Scientist: The target is a DUF779 domain-containing protein from Helicobacter.

Target sequence: MAQNPPKSNQNLNQDSSQTPPKRVIATQEALALISRLTQENNQEHNQETKNADKQSSQIIFVQSGGCCEGSVPICTLRSDFALGEADILIGNIGGADFYLHQSMLEYYKSTQLIIDAKEGFGSEYSLEYGSGWKFELSLRLFGDEEIALLEQ

Starting minibinder sequence: SSSAEIEDGIVDVTIPAEVGKIYEFFVESDGDLYKVIIKIHSKDGDNIKSIVTLSNIDKPDTKYELTQLKAFTLPDGLVRQIFRITPIN

Folding the sequences together gives this model.
Amino acid sequence: MAQNPPKSNQNLNQDSSQTPPKRVIATQEALALISRLTQENNQEHNQETKNADKQSSQIIFVQSGGCCEGSVPICTLRSDFALGEADILIGNIGGADFYLHQSMLEYYKSTQLIIDAKEGFGSEYSLEYGSGWKFELSLRLFGDEEIALLEQ
Amino acid sequence: SSSAEIEDGIVDVTIPAEVGKIYEFFVESDGDLYKVIIKIHSKDGDNIKSIVTLSNIDKPDTKYELTQLKAFTLPDGLVRQIFRITPIN
């Protein structure tokens, strides 16, 4: 029985601290769209003459699962969404906090949420609607070690 | 103050009369978990128009059409809206 796999000192990329994986990440296309929406929102806010002291509204994502139009997160201003105690912060992408409703935690327990952006129409609830771009959701199953780290 | 109920093929939602704000409710009915998302996109006195979406979390391939039956302007800046649920094949 041979027990001599190739040695690899490249295990330096497997950090011994073993941090949990992120539950949500974004592609470069999604990060670019988030950055553009953030800039456009800041420009609109600065062009309004009502109140120079207003905080910039933070862009957030809310994922509640579902089929069809509910299968991607809503991208919106924090002030435009009635967040409740059951909306769980699970990460941040491009400076935008990402919430997942508590009732959906079990459905996404074993999967990483990957937010992409492509040409198309977004949801009428979402800030990118009508921009020519839409967010998309892809899922990646976590490996056993990743699940173990998330469950600590 | 915000609430949603689902019973007998009806969605009954009460939210503030704030145009543009999104409300999301998770409501149990007949053993299933539903999600209701609603936003008032225009309000002209008592003429209130909203976009509203119903999803069944336990049966995600089922689609629904919601038809507004009534909308009531209430005290304290609230609106109650009643929708009929029609499943779509």

Colleague: All structures here are predicted, and the binding outcomes are computed from them rather than measured.

Scientist: The first round changes the binder with I51L and P60V. How does it do?

Colleague: It ranks higher and becomes the parent sequence. On the binder's fifth strand, L51 lies against target E124 and Y125 as isoleucine does, and adds a backbone hydrogen bond to Y125. Loop residue P60 grazes target C67, while valine has no steady contact. Binder K35 loses its packing against target S64, and binder K39 its hydrogen bond to the target E124 backbone. Leucine's shape may fit better, but neither change is tested alone.

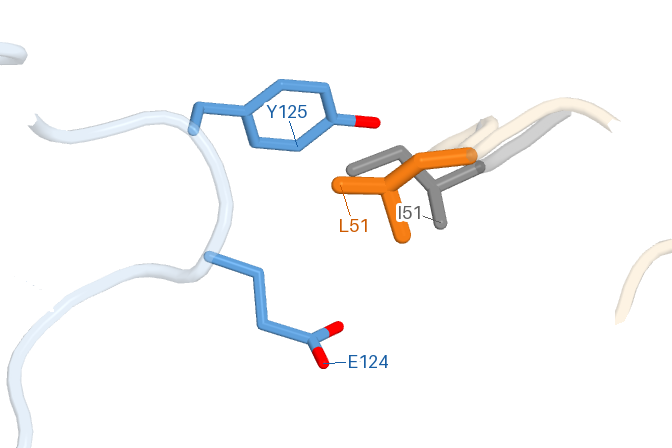
I51L beside target E124 and Y125, with the old side chain gray, the new one orange and target residues blue. Throughout, dashed lines are the polar contacts of just the one model drawn; the text follows the consensus of the predictions, so the two can differ.

Scientist: What about L33F, on the fourth strand, with L51F?

Colleague: That pair is predicted to bind far more weakly, and the binder cannot be placed reliably. L33 has no steady target contact in the parent sequence, whereas L51 rests against target E124 and Y125. A rigid ring may be too bulky at 51, though F33 could also disturb the binder's fold.

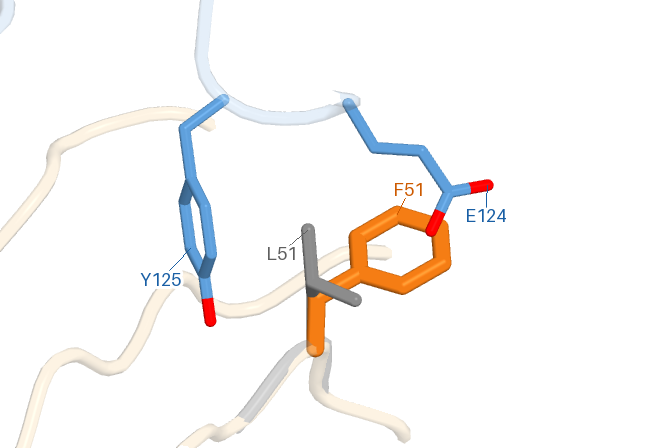
L51F overlaid on the parent pose, with target E124 and Y125.

Scientist: And F26N together with I57W?

Colleague: They come out far behind, with no dependable binding arrangement. F26, on the third strand, sits against target S64 and H101, and loop residue I57 brushes target S64 and M104. Asparagine gives up a broad nonpolar face and tryptophan adds bulk, so either could be responsible.

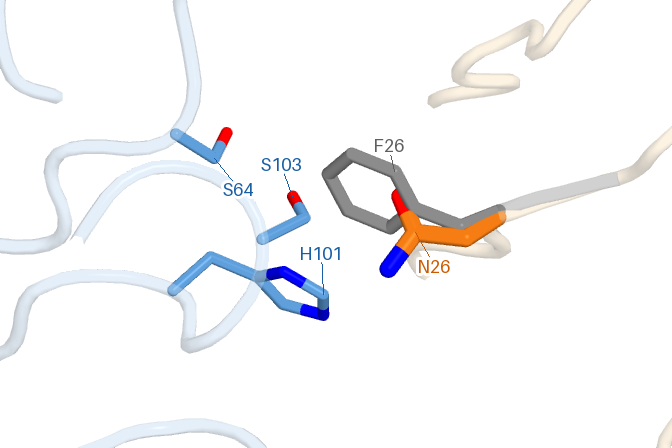
F26N overlaid on the parent pose, with target S64, H101 and S103.

Scientist: How do I22F and E24R fare?

Colleague: They are predicted to be strongly deleterious, and the new contacts are uncertain. In the parent sequence, loop residue I22 forms backbone-to-backbone hydrogen bonds with target D80 and A82 and nestles against target F81 and Y125. E24, on the third strand, hydrogen-bonds to target S64 and touches F81, close to the target's negative D87. Arginine might seem to suit that charge, but both replacements are larger and may crowd the site.

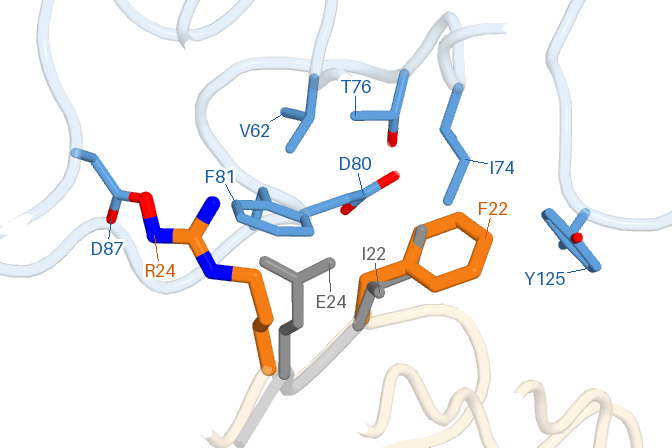
I22F and E24R among target residues including D80, F81, D87 and Y125.

Scientist: What happens with I22H and K39N?

Colleague: This variant ranks far lower and has no convincing position on the target. Both I22 and K39, which is on the fourth strand, normally lean against target Y125. Polar histidine and short asparagine probably offer that ring less nonpolar surface than isoleucine and lysine's long carbon chain.

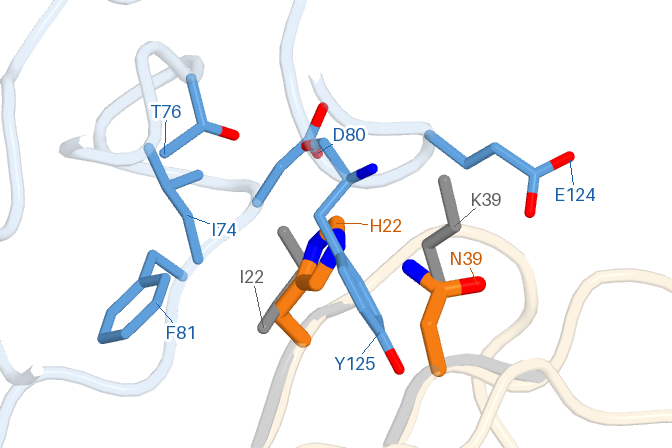
I22H and K39N overlaid on the parent pose, near target D80, F81, E124 and Y125.

Scientist: What does F26Y do on its own?

Colleague: It is predicted to weaken binding greatly, leaving the binder's placement unresolved. The only addition is a hydroxyl on the ring that meets target S64 and H101. There may be no room for it, or no partner to compensate for burying it. Even a conservative change can matter at an interface.

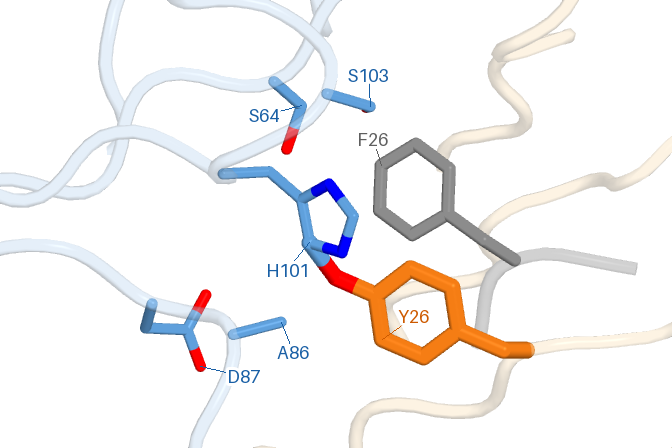
F26Y with target S64, A86, D87, H101 and S103.

Scientist: Suppose F26Q comes with L51V?

Colleague: The design falls far behind in the prediction, without a trustworthy complex. Glutamine replaces the ring beside target S64 and H101 with a flexible polar chain, and valine has less reach toward target E124 and Y125. Packing could suffer at both sites.

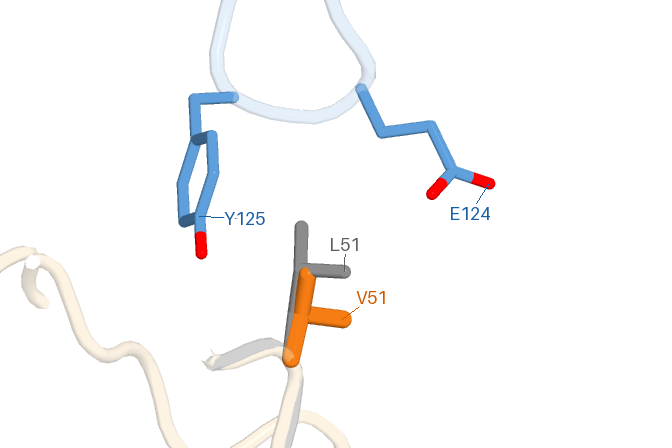
L51V overlaid on the parent pose, with target E124 and Y125.

Scientist: Where does K21T with L51S rank?

Colleague: Lower than the parent sequence. Loop residue K21 lies against target D80 and A82, whereas threonine only skims them and S79. S51 keeps the contact and backbone hydrogen bond with target Y125, but trades packing against target E124 for a hydrogen bond. Binder K35 also settles against target S64 again. The gains apparently fail to repay the packing lost with shorter side chains.

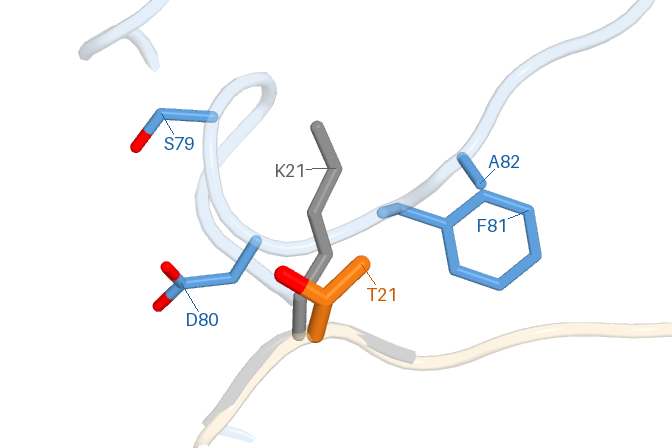
K21T with target S79, D80, F81 and A82.

Scientist: The next round pairs E24F with K39Y. What is the result?

Colleague: Binding is predicted to be much weaker, and no clear docking emerges. Phenylalanine removes the charge near target D87, but cannot make E24's hydrogen bond to target S64. Tyrosine replaces the flexible lysine alongside target Y125. Either ring may be hard to accommodate.

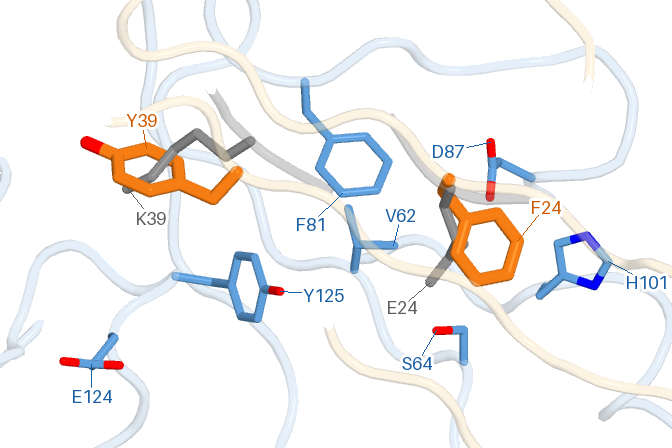
E24F and K39Y overlaid on the parent pose, near target S64, F81, D87 and Y125.

Scientist: How about F26H and I57V?

Colleague: They rank much lower, with the binding geometry in doubt. Histidine keeps a ring at the position facing target S64 and H101, but a smaller, more polar one. Valine trims a side chain only lightly touching target S64 and M104. Given F26Y, position 26 is the likelier cause, though this pair cannot establish that.

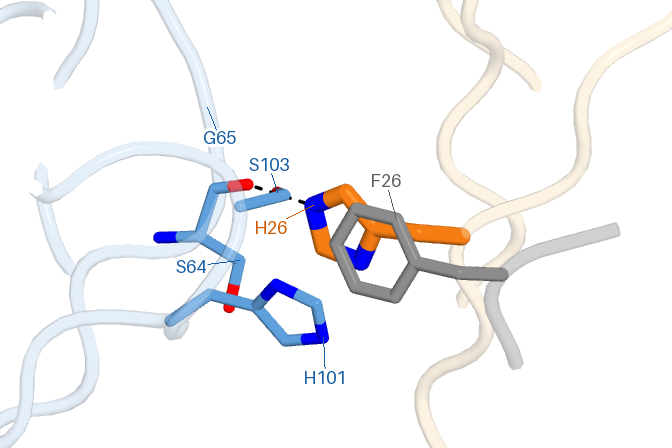
F26H with target S64, G65, H101 and S103.

Scientist: And if L51F is combined with L33M?

Colleague: That is predicted to be highly deleterious, and the binder finds no reliable seat. Methionine is a milder replacement for L33, which makes no steady target contact. Since both variants carrying F51 fall far behind, suspicion grows that its ring fits poorly beside target E124 and Y125, although both also alter position 33.

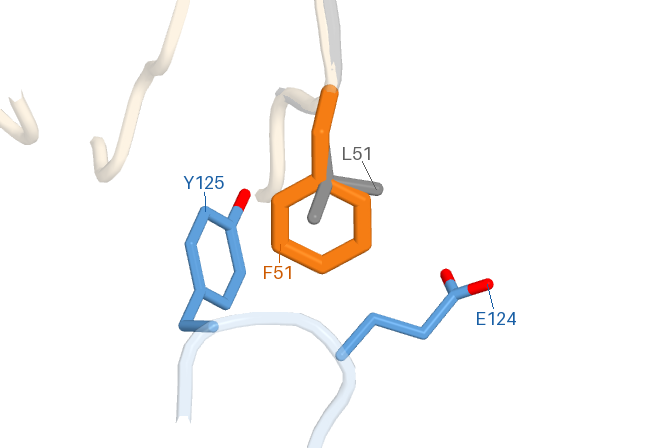
L51F superimposed on the parent pose beside target E124 and Y125.

Scientist: What comes of I22T with I57R?

Colleague: The pair is predicted to bind much more weakly, with no interface certain enough to read. Threonine is branched like isoleucine but offers less hydrophobic surface to target F81 and Y125. Arginine brings a long, charged chain to the position near target M104. Either could be costly.

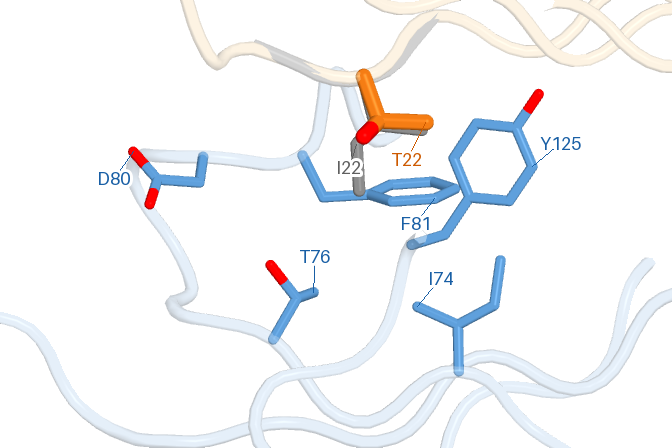
I22T overlaid on the parent pose, with target I74, T76, D80, F81 and Y125.

Scientist: What about E24D with H41K?

Colleague: They come out ahead, and both enter the parent sequence. The shorter D24 keeps the hydrogen bond to target S64 and the contact with F81, and remains near target D87. On the fourth strand, H41 has no steady contact, while K41 just reaches target E124. Binder F26 gains packing against target S103 and M104, and binder K35 against target S64. A closer fit or lysine's attraction to E124 could explain the gain.

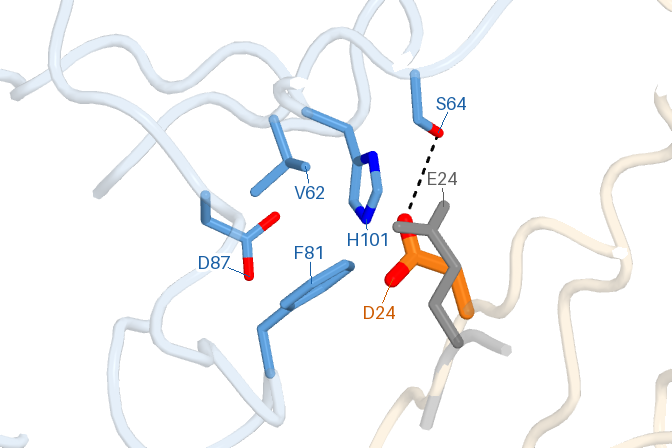
E24D with target V62, S64, F81, D87 and H101.

Scientist: How does L51R alone compare with that?

Colleague: It is predicted to weaken binding. Arginine retains leucine's contacts with target E124 and Y125, including the backbone hydrogen bond, and even adds a salt bridge to E124. The contacts therefore don't explain the drop. Perhaps restraining arginine and stripping water from its charge costs more than the bridge returns.

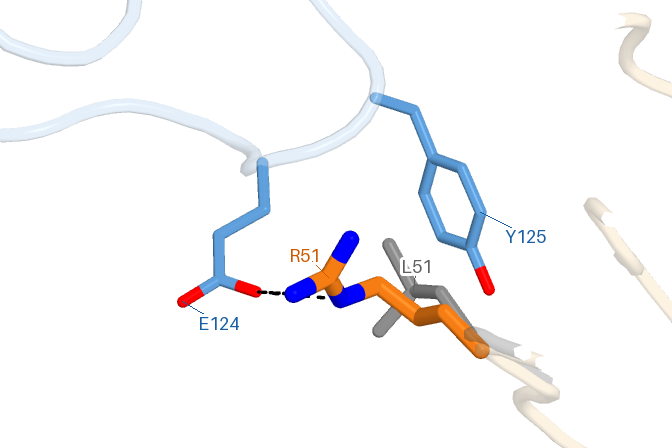
L51R with target E124 and Y125.

Scientist: And F26M with D58P?

Colleague: That design ranks far lower. F26 now meets target S64, H101, S103 and M104, and methionine keeps only H101. Loop residue D58 hydrogen-bonds to target Y107, whereas proline simply rests against it. Binder I37 gains contact with target I74, seemingly too little to offset those losses.

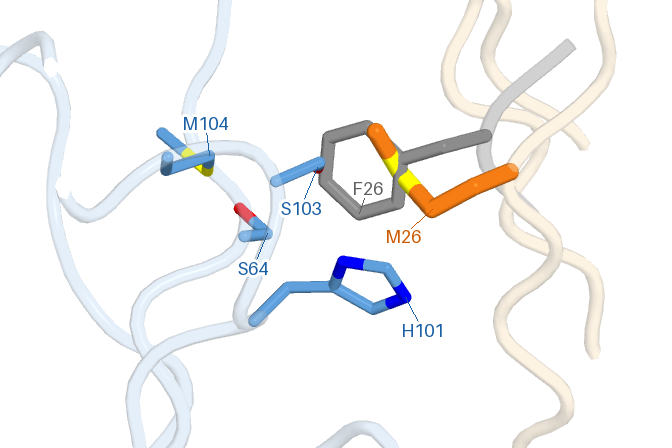
F26M with target S64, H101, S103 and M104.

Scientist: What do G20I and K39E do together?

Colleague: They are predicted to weaken binding sharply, and the binder's position becomes uncertain. G20 sits in a loop at the edge of target D80, where isoleucine might strain the backbone. K39 lies along target Y125, and reversing its charge could repel the neighbouring target E124.

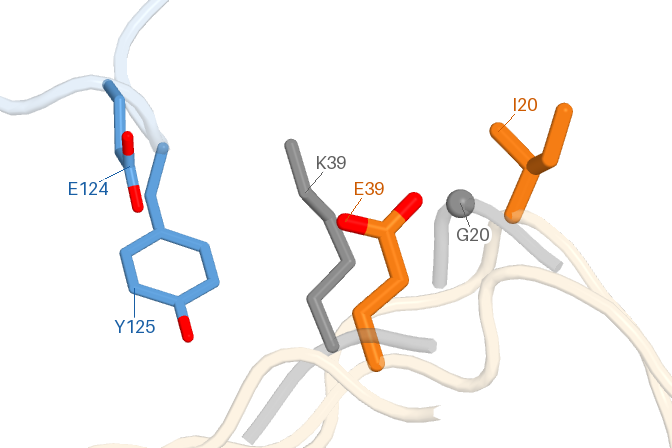
G20I and K39E with target E124 and Y125.

Scientist: What about K35E, on the fourth strand?

Colleague: It is predicted to strengthen binding and joins the parent sequence. Lysine touches target S64 and hydrogen-bonds to it, including its backbone. Glutamate lies against target S64 and G65 and hydrogen-bonds to the backbone of G65 and G66. Glycine-rich loops often expose backbone NH groups, which plausibly suit a carboxylate. Binder I57 also gains contact with target G65, binder D24 is no longer close to target D87, and binder F26 loses contact with target S64. This time the credit belongs to a single change.

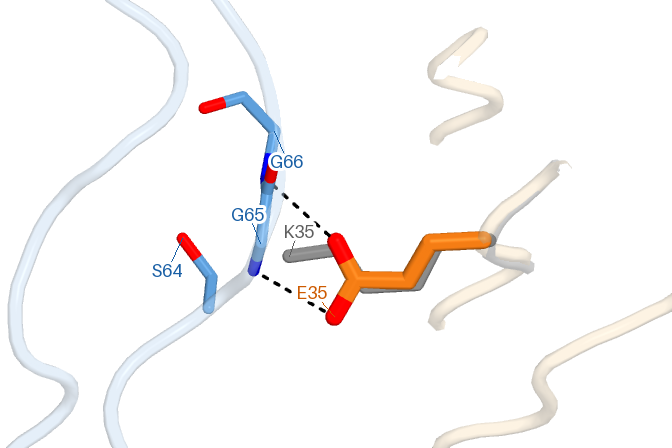
K35E with target S64, G65 and G66.

Scientist: How does I22L with F26T turn out?

Colleague: It comes out far behind, with no credible bound arrangement. Threonine is probably too small to replace the ring against target H101, S103 and M104. Leucine keeps the hydrophobic character facing target F81 and Y125 but alters the shape, and its own effect is unknown.

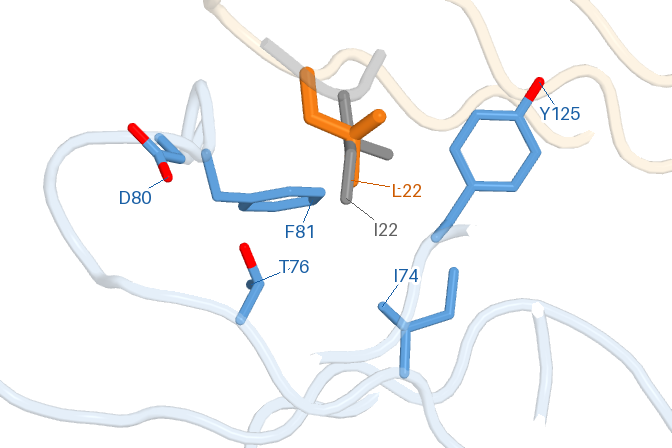
I22L with target I74, T76, D80, F81 and Y125.

Scientist: Which design ranks highest overall?

Colleague: The one carrying E24D, K35E, H41K, I51L and P60V. It ranks far above the start, and its interface is predicted with confidence.

Final sequence: SSSAEIEDGIVDVTIPAEVGKIYDFFVESDGDLYEVIIKIKSKDGDNIKSLVTLSNIDKVDTKYELTQLKAFTLPDGLVRQIFRITPIN

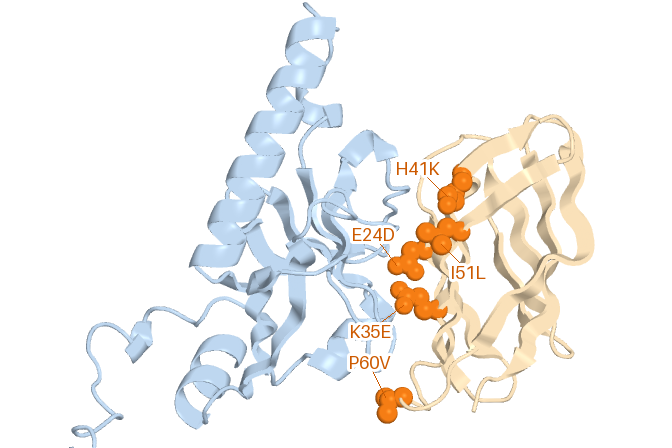
The whole final complex, with the target pale blue, the binder pale orange and side chains that differ from the start as orange spheres.

Scientist: So what does this target want from a binder?

Colleague: The predictions favor aliphatic packing and hydrogen bonds around target Y125, supplied by binder I22, I37, K39, L51 and T53. I22 also pairs its backbone with target D80 and A82, while binder K21, Y23 and D24 help cover that stretch. Beside target E124, the favored design has lysines: K39 bonds to its backbone and K41 forms a salt bridge.

They also favor phenylalanine at binder position 26, against target H101, S103 and M104, and glutamate at 35 for the backbone of target G65 and G66. In the binder's loop, nonpolar I57 meets target G65, M104 and Y107, D58 hydrogen-bonds to Y107, and V60 touches target C67. The support for D24, K41, L51 and V60 as improvements comes from paired changes.

The clearest things to avoid are tyrosine at 26 and arginine at 51, each predicted to be deleterious alone. Paired changes also argue against other replacements of F26, replacing I22 or K39, large side chains at 24, and aromatic or small ones at 51. Overall, the predictions favor keeping the close nonpolar fit while matching polar groups to the target's backbone.